Side-chain choices for an antibody Fv against a Nocardia DUF3263 protein

A surface that mixes hydrophobic side chains, exposed backbone and charges of both signs is awkward to bind, because covering its greasy parts can also cut its polar groups off from water. That was the problem at this site on the DUF3263 domain-containing protein from Nocardia, a patch of helices and short loops. All structures and binding effects described here were inferred by computation, and none was observed in an experiment.

Target sequence: MNYDSSWVRSSMSQLGFLQSARSIDAELGPLIDFAIRWAPFGGADCGDLLISFGVGRRSFVEMVHAGLRPRRTDNQQVRWLKRRLLDALASAWHVDTAASPGSVR

Starting Fv: VH: QVQLVQSGAEVKKPGSSVKVSCKASGYTFSKGVISWVRQAPGQGLEWMGRIGLLISTTNYAQKFQGRVTITADKSTSTAYMELSSLRSEDTAVYYCARVVLLTDHGFVILYWGQGTTVTVSS VL: QSVLTQPPSASGTPGQRVTISCSGSSSNIGAHGANWYQQLPGTAPKLLIYDNNKRPRGVPDRFSGSKSGTSASLAISGLQSEDEADYYCAAYDDSLEVWVFGGGIKLTVL

Folding the sequences together gives this model.
Amino acid sequence: MNYDSSWVRSSMSQLGFLQSARSIDAELGPLIDFAIRWAPFGGADCGDLLISFGVGRRSFVEMVHAGLRPRRTDNQQVRWLKRRLLDALASAWHVDTAASPGSVR
Amino acid sequence: QVQLVQSGAEVKKPGSSVKVSCKASGYTFSKGVISWVRQAPGQGLEWMGRIGLLISTTNYAQKFQGRVTITADKSTSTAYMELSSLRSEDTAVYYCARVVLLTDHGFVILYWGQGTTVTVSS
Amino acid sequence: QSVLTQPPSASGTPGQRVTISCSGSSSNIGAHGANWYQQLPGTAPKLLIYDNNKRPRGVPDRFSGSKSGTSASLAISGLQSEDEADYYCAAYDDSLEVWVFGGGIKLTVL
């Protein structure tokens, strides 16, 4: 996955679509926006996350993941976009999950 | 100029609650972090918890989990710390403090309120 | 029981150099470095050193700091009577996701 400025613009547009479809809790929009913007850098540092959101890196990633979880009412396009963003952000932020060994943080 | 101004001293009975306020000025209150730190007489600094203001995230030290509640009111730029089920060992000075990111990637508790003395006695 | 360990006291005479230590772990000082606070009686803590060795504006250059592995040190050169205070190390801890403090060290100027 190449996280260049083109990827960021596309991903922000997809977030905008998900928001206009009311598929994302409004208060989690800023977290997902931030996660997209920092993806080219491998995620943000702990200090940036604490100052911006009052959480550590692990907690931040968990909140982004929850915000992109498919809902029962989501249509096929919304579900596909959420999954695509979730997978891309998990990769960019080097997420350590129960199913993914080899955490970088 | 960042200022944190706290409510006045309180005398409380055991078993009651106290709610300390911390009014912020000189910066954008709608985001950032306010932490609460206390200091019993003759003792060291003890971190109690924080609130992230953008989405109202809270985190509490394990010692205070279940007794402390930290809230904020963005319309008045005021954070609150409420401690319940007070005991004599909760007698302390309570500080609110603001965490900042300094220009060379240092992040630190930089701005402190003047402190609020809470005395718990029967 | 502080997560960061400091000796309880230290002393020196005017003009002397004094070093104050702080021991942490890989999840706090090792990961994020240390900050140092001075607290005069009856006042809120004041930041002296951040990110191991950096001085905020207004702090004299006779205050310096360093880090070695998971430990930090504060040095005060040219000791003055007004340096008599309590000194705390502090760090953010990744594992706990909280700020941790040392127990404080009372510096006496003889």

Numbering runs sequentially along each chain and follows no antibody scheme. Antibody residues are marked heavy or light. Each variant was made from and compared with the template, meaning the best design up to that point.

Heavy V108A, in CDR-H3, raised predicted affinity sharply and became the template. Neither valine nor alanine kept a lasting contact with the target. Elsewhere, heavy V33 and heavy R50 shifted their packing from target L50 to target G54. A smaller side chain may have let the binding loops settle differently, but the contacts did not explain the size of the gain.

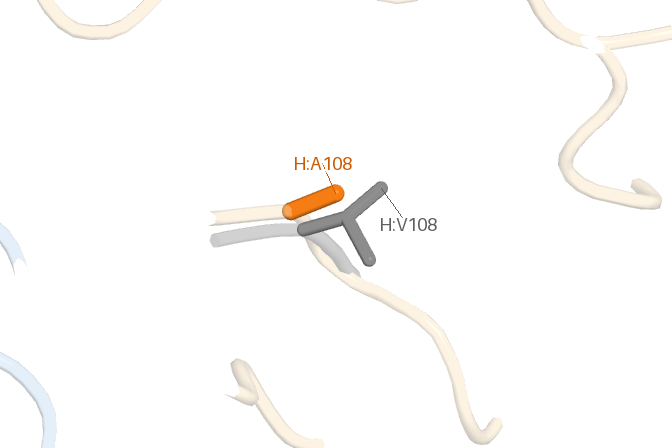
Heavy V108A is shown with the old side chain in gray and the new one in orange, with no target residue (blue in the close-ups) near enough to be drawn. Here and below, any dashes link polar atoms that lie close in one sampled model; only those that persist from model to model count as bonds in the text.

The CDR-H2 change heavy R50Y was far inferior by the score and was dropped. Arginine had rested against target G54 and hydrogen-bonded to its backbone, and tyrosine did both as well. The only loss was elsewhere, a hydrogen bond from heavy H105 to target D45. Arginine's charge or flexibility may have mattered, though the local contacts left the cause open.

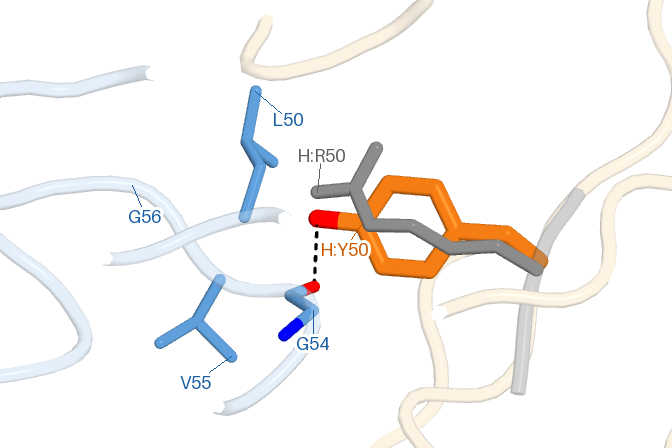
Heavy R50Y is shown beside target L50, G54, V55 and G56.

With heavy L54N, also in CDR-H2, predicted affinity fell, so leucine stayed. It had lain against target P30 and F53, whereas asparagine gave up both for a hydrogen bond to the backbone of target S52. The backbone of light S95 also gained a bond to target R58. These polar additions apparently did not repay the loss of hydrophobic cover over the proline and phenylalanine rings.

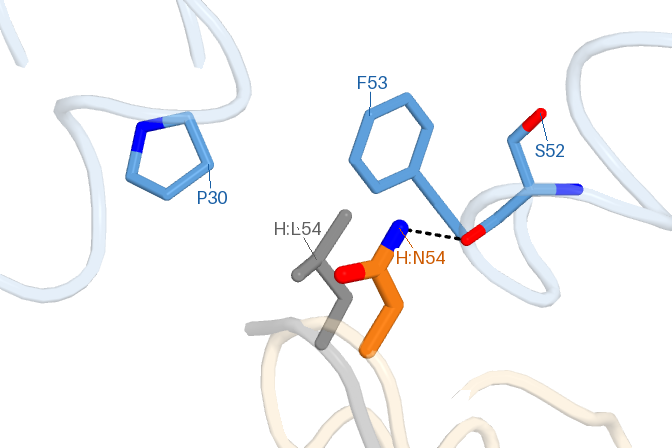
Heavy L54N is shown with target P30, S52 and F53.

Light Y92W, in CDR-L3, was superior by the score and joined heavy V108A in the template. Both aromatic side chains touched target C46 and L50, while heavy T57 lost its contact with target V55. Since tryptophan found no new partner, a plausible reading is that its larger ring covered the same nonpolar patch more fully.

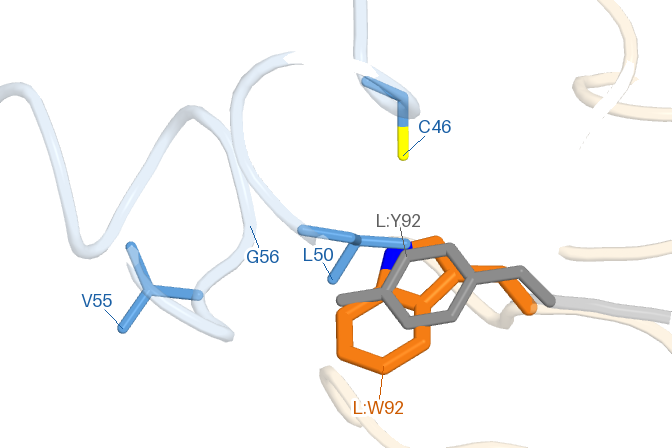
Light Y92W appears alongside target C46, L50, V55 and G56.

Predicted affinity rose with heavy T57N in CDR-H2, and this change was carried forward too. In the template, threonine had only grazed target F53 and M63. Asparagine hydrogen-bonded to the backbone of the former and settled against the latter, probably because its amide reaches farther than a threonine hydroxyl. New contacts also formed between heavy V33 and target I51, heavy L54 and target S52, and heavy I55 and target L28, although light E97 lost a bond to the backbone of target S59. The benefit may therefore have included a closer fit of the surrounding heavy-chain surface.

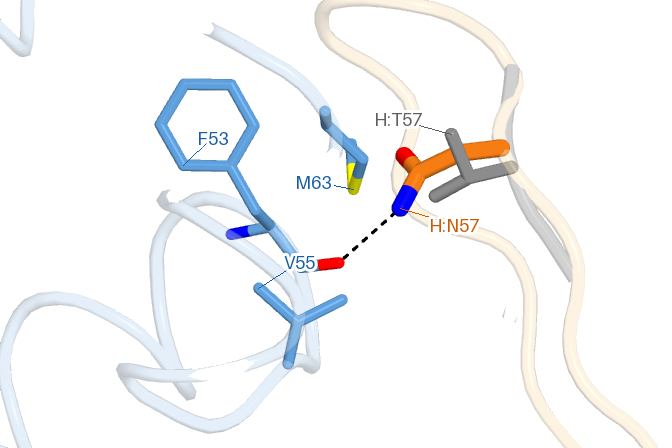
Heavy T57N is drawn with target F53, V55 and M63.

Heavy I55L, in the same loop, lowered predicted affinity and was not kept. Isoleucine had nestled among target L28, P30, L31 and F53, and leucine retained only L31 and F53 of that cluster. Heavy L54 also parted from target S52, and heavy N57 from target M63. Isoleucine and leucine are isomers of similar hydrophobicity, so the result suggested that the position of the branch mattered to the fit.

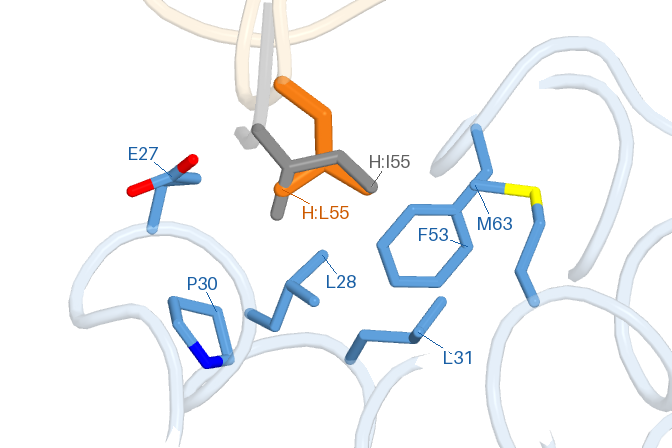
Heavy I55L is shown among target E27, L28, P30, L31, F53 and M63.

The variant carrying light E97I in CDR-L3 was far inferior by the score, and the template stood. Glutamate had formed a salt bridge with target R58 and a hydrogen bond with target S59. The isoleucine side chain could make neither and merely brushed the serine. Contacts from heavy L54 to target S52 and from heavy V99 to target I51 disappeared as well. The likeliest cost was leaving a charged, polar part of the target without a complementary partner.

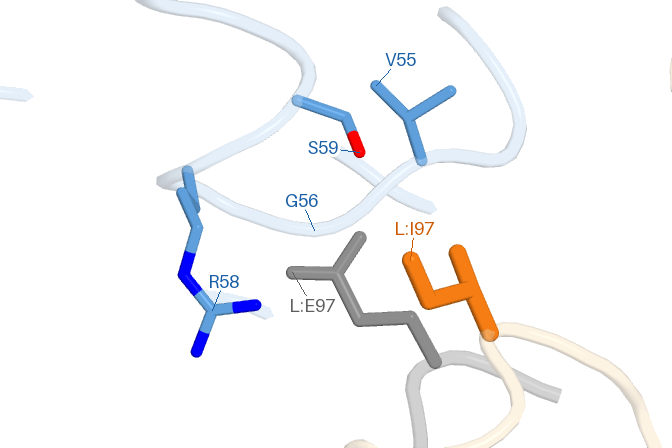
Light E97I is shown near target V55, G56, R58 and S59.

Light D94N, also in CDR-L3, left predicted affinity essentially unchanged and was not adopted. Aspartate had made only glancing contact with target R58, and asparagine had equally faint contacts with target C46 and V104. Unlike light E97, this acid had not been in a salt bridge, which may be why its charge was dispensable.

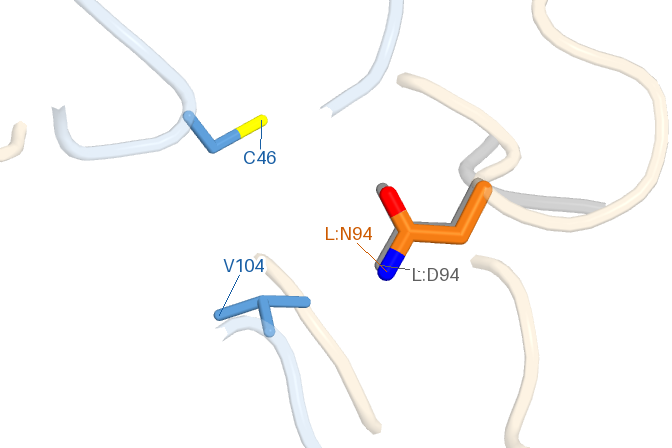
Light D94N appears with target C46 and V104.

Heavy L101Y, in CDR-H3, proved inferior by the score and was set aside. Leucine had covered target G47 and I51, and tyrosine kept both while extending to target D48. Reaching more of the target was thus no guarantee of improvement. The bulkier ring may have crowded the site or screened the aspartate from water, but the contacts did not settle the matter.

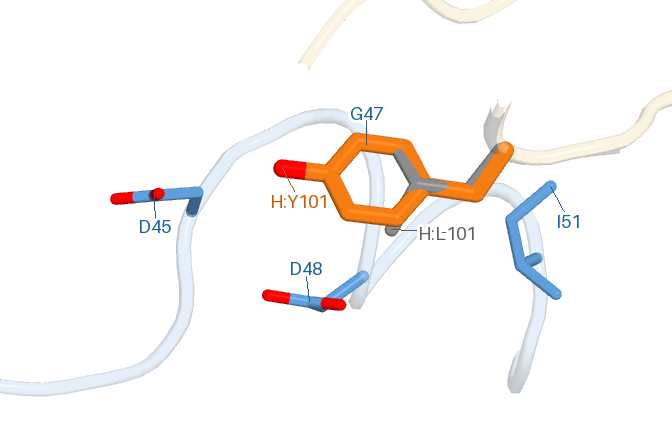
Heavy L101Y is drawn beside target D45, G47, D48 and I51.

The CDR-H3 change heavy H105N came out about level with the template, which kept its histidine. That residue had only skimmed target D45, and asparagine made no persistent contact. The position seemed to contribute little in this template, which also cast doubt on its lost hydrogen bond as the explanation for heavy R50Y.

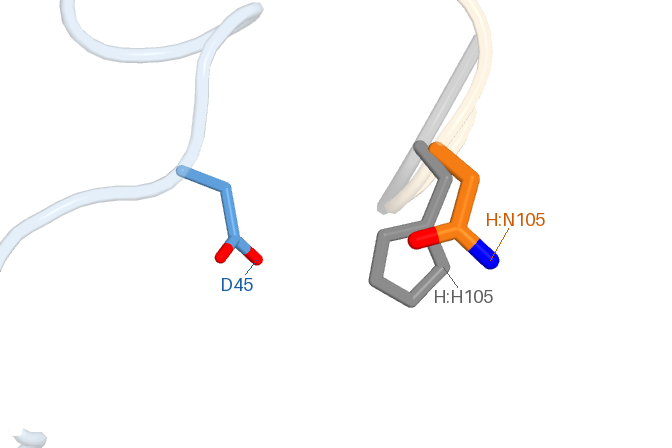
Heavy H105N is shown with target D45.

Predicted affinity fell steeply with light E97T, so glutamate remained. Threonine had no stable contact with the target, leaving R58 without the salt bridge and S59 without the hydrogen bond, and heavy L54 came away from target S52. A small polar residue and a hydrophobic one had now both fared badly here, which pointed to a need for glutamate's charge, its reach, or both.

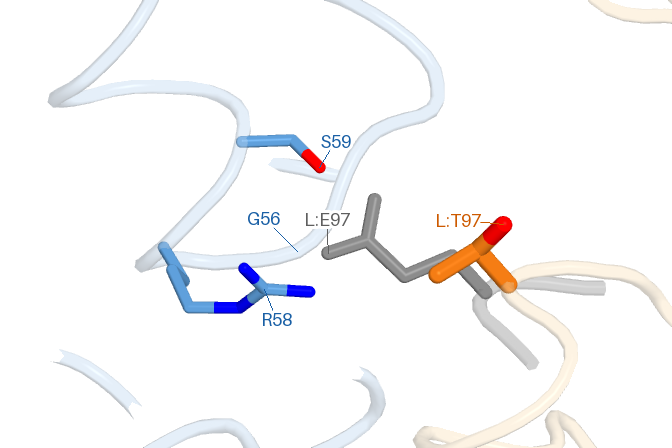
Light E97T appears next to target G56, R58 and S59.

Heavy L54G was far inferior by the score and was discarded. In this template leucine lay against target S52 and F53. Glycine held on to neither, and neighbouring heavy I55 lost target L28. Together with the asparagine variant, this suggested that the position needed nonpolar bulk against target F53. Glycine may additionally have loosened CDR-H2.

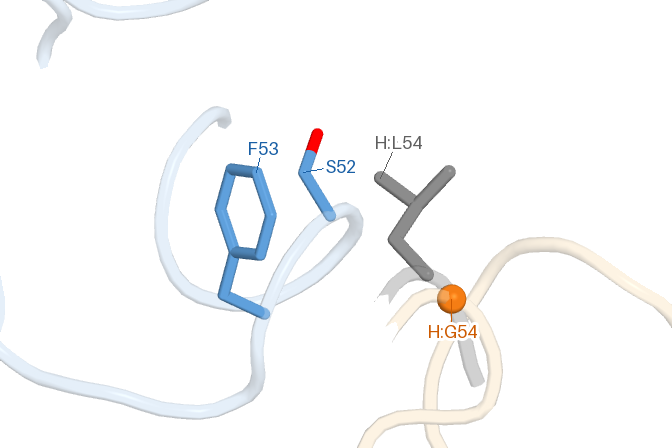
Heavy L54G is shown with target S52 and F53.

Heavy R50Y, tried on the template that now included light Y92W and heavy T57N, again caused a large fall in predicted affinity and was rejected. This time tyrosine stayed against target G54 but lacked arginine's hydrogen bond to its backbone. The contacts from heavy V33, L54 and I55 to target I51, S52 and L28, respectively, also vanished. Because tyrosine did badly both with and without the backbone bond, that bond alone could not explain the preference. Some other property of arginine, perhaps its charge or its slender, flexible shape, probably suited this loop.

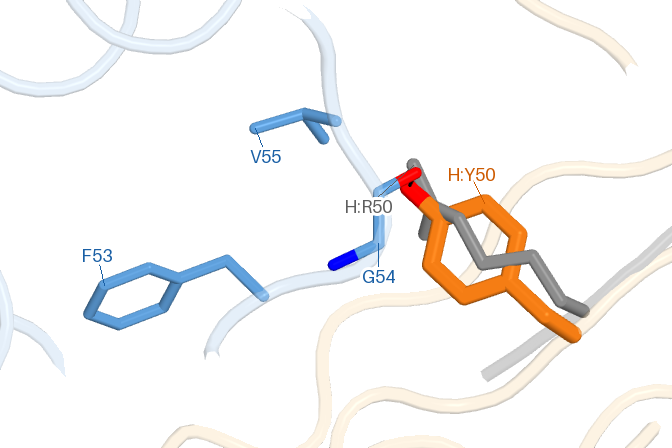
Heavy R50Y is drawn with target F53, G54 and V55.

Heavy V99Y, near the base of CDR-H3, was inferior by the score, and valine was retained. Either residue contacted target I51, but with tyrosine heavy L101 lost target G47 and heavy L54 lost target S52. The ring gained no new partner and may have nudged the surrounding surfaces apart.

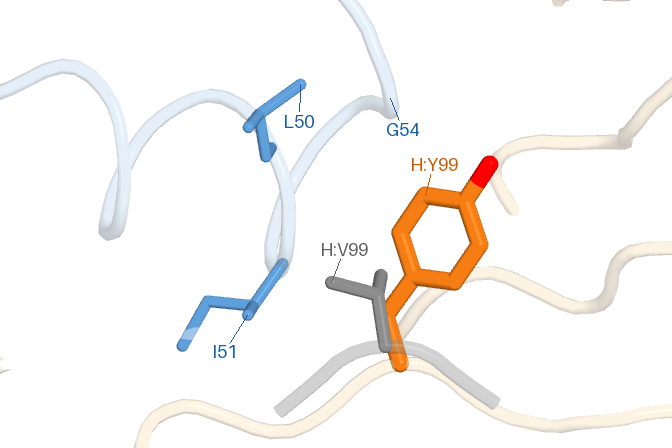
Heavy V99Y is shown alongside target L50, I51 and G54.

With heavy F107L in CDR-H3, predicted affinity fell a long way and the template was unchanged. Phenylalanine had spanned target C46, G47 and L50, whereas leucine reached only L50. Heavy V33, L54 and I55 also lost their respective contacts with target G54, S52 and L28. A glycine leaves a shallow, open spot on a helix, and a broad aromatic ring probably covered it in a way that leucine could not.

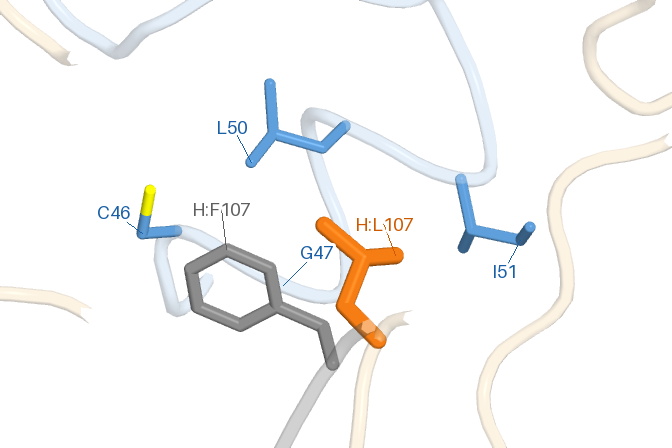
Heavy F107L appears with target C46, G47, L50 and I51.

The CDR-H2 variant heavy I55H was far inferior by the score and was not carried forward. Of isoleucine's partners, target L28, P30, L31 and F53, histidine kept only F53. The wider interface shifted too: heavy V33 left target I51, F53 and G54 for L50, heavy R50 also met target L50, and light E97 regained its bond to the backbone of target S59. A flat, polar ring appeared to suit this hydrophobic cluster even less than leucine had.

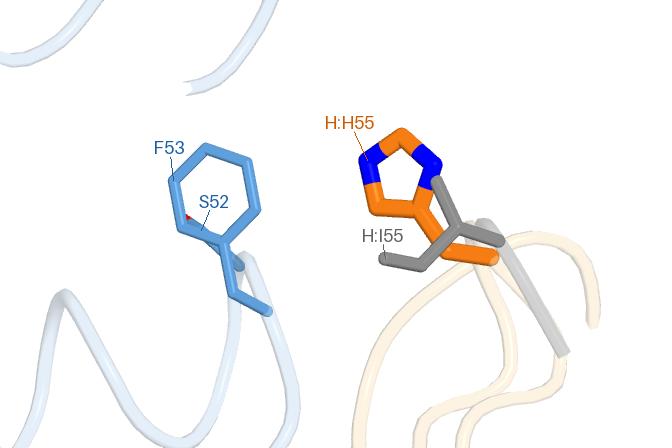
Heavy I55H is shown with target S52 and F53, with the old binder laid onto the new pose.

The best design overall combined heavy V108A, heavy T57N and light Y92W. It was far superior to the start by the score, and its interface was predicted with confidence.

Final Fv: VH: QVQLVQSGAEVKKPGSSVKVSCKASGYTFSKGVISWVRQAPGQGLEWMGRIGLLISNTNYAQKFQGRVTITADKSTSTAYMELSSLRSEDTAVYYCARVVLLTDHGFAILYWGQGTTVTVSS VL: QSVLTQPPSASGTPGQRVTISCSGSSSNIGAHGANWYQQLPGTAPKLLIYDNNKRPRGVPDRFSGSKSGTSASLAISGLQSEDEADYYCAAWDDSLEVWVFGGGIKLTVL

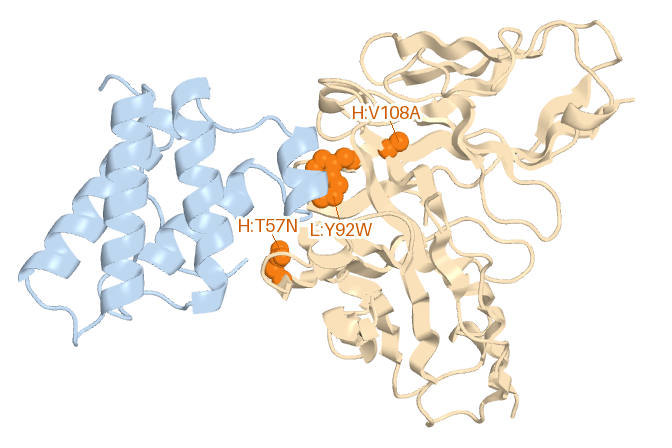
The whole final complex is shown with the target in pale blue, the binder in pale orange and the side chains that differ from the start as orange spheres.

For this target, the predictions favored closely fitted hydrophobic side chains over the nonpolar patches. Heavy I55 suited the cluster of target L28, P30, L31 and F53, with heavy L54 beside it on target S52 and F53. The helical face bearing target C46, G47, L50 and I51 favored aromatic rings at heavy F107 and light W92, the latter touching only target L50 in the final model, and aliphatic residues at heavy V99 and L101. Heavy V33 lay along target I51 to G54 and light H32 met target C46, but neither was varied, so their preferences remained untested.

The favored polar residues each had a definite partner: heavy R50 and N57 bonded to the backbone of target G54 and F53, respectively, and light E97 paired with target R58 and S59. Away from direct contact, alanine was preferred to valine at heavy 108, while the peripheral light 94 and heavy 105 tolerated asparagine. The changes to avoid, by these predictions, were tyrosine at heavy 50, 99 or 101, a polar or missing side chain at heavy 54, a reshaped or polar one at heavy 55, loss of the ring at heavy 107, and loss of the glutamate at light 97.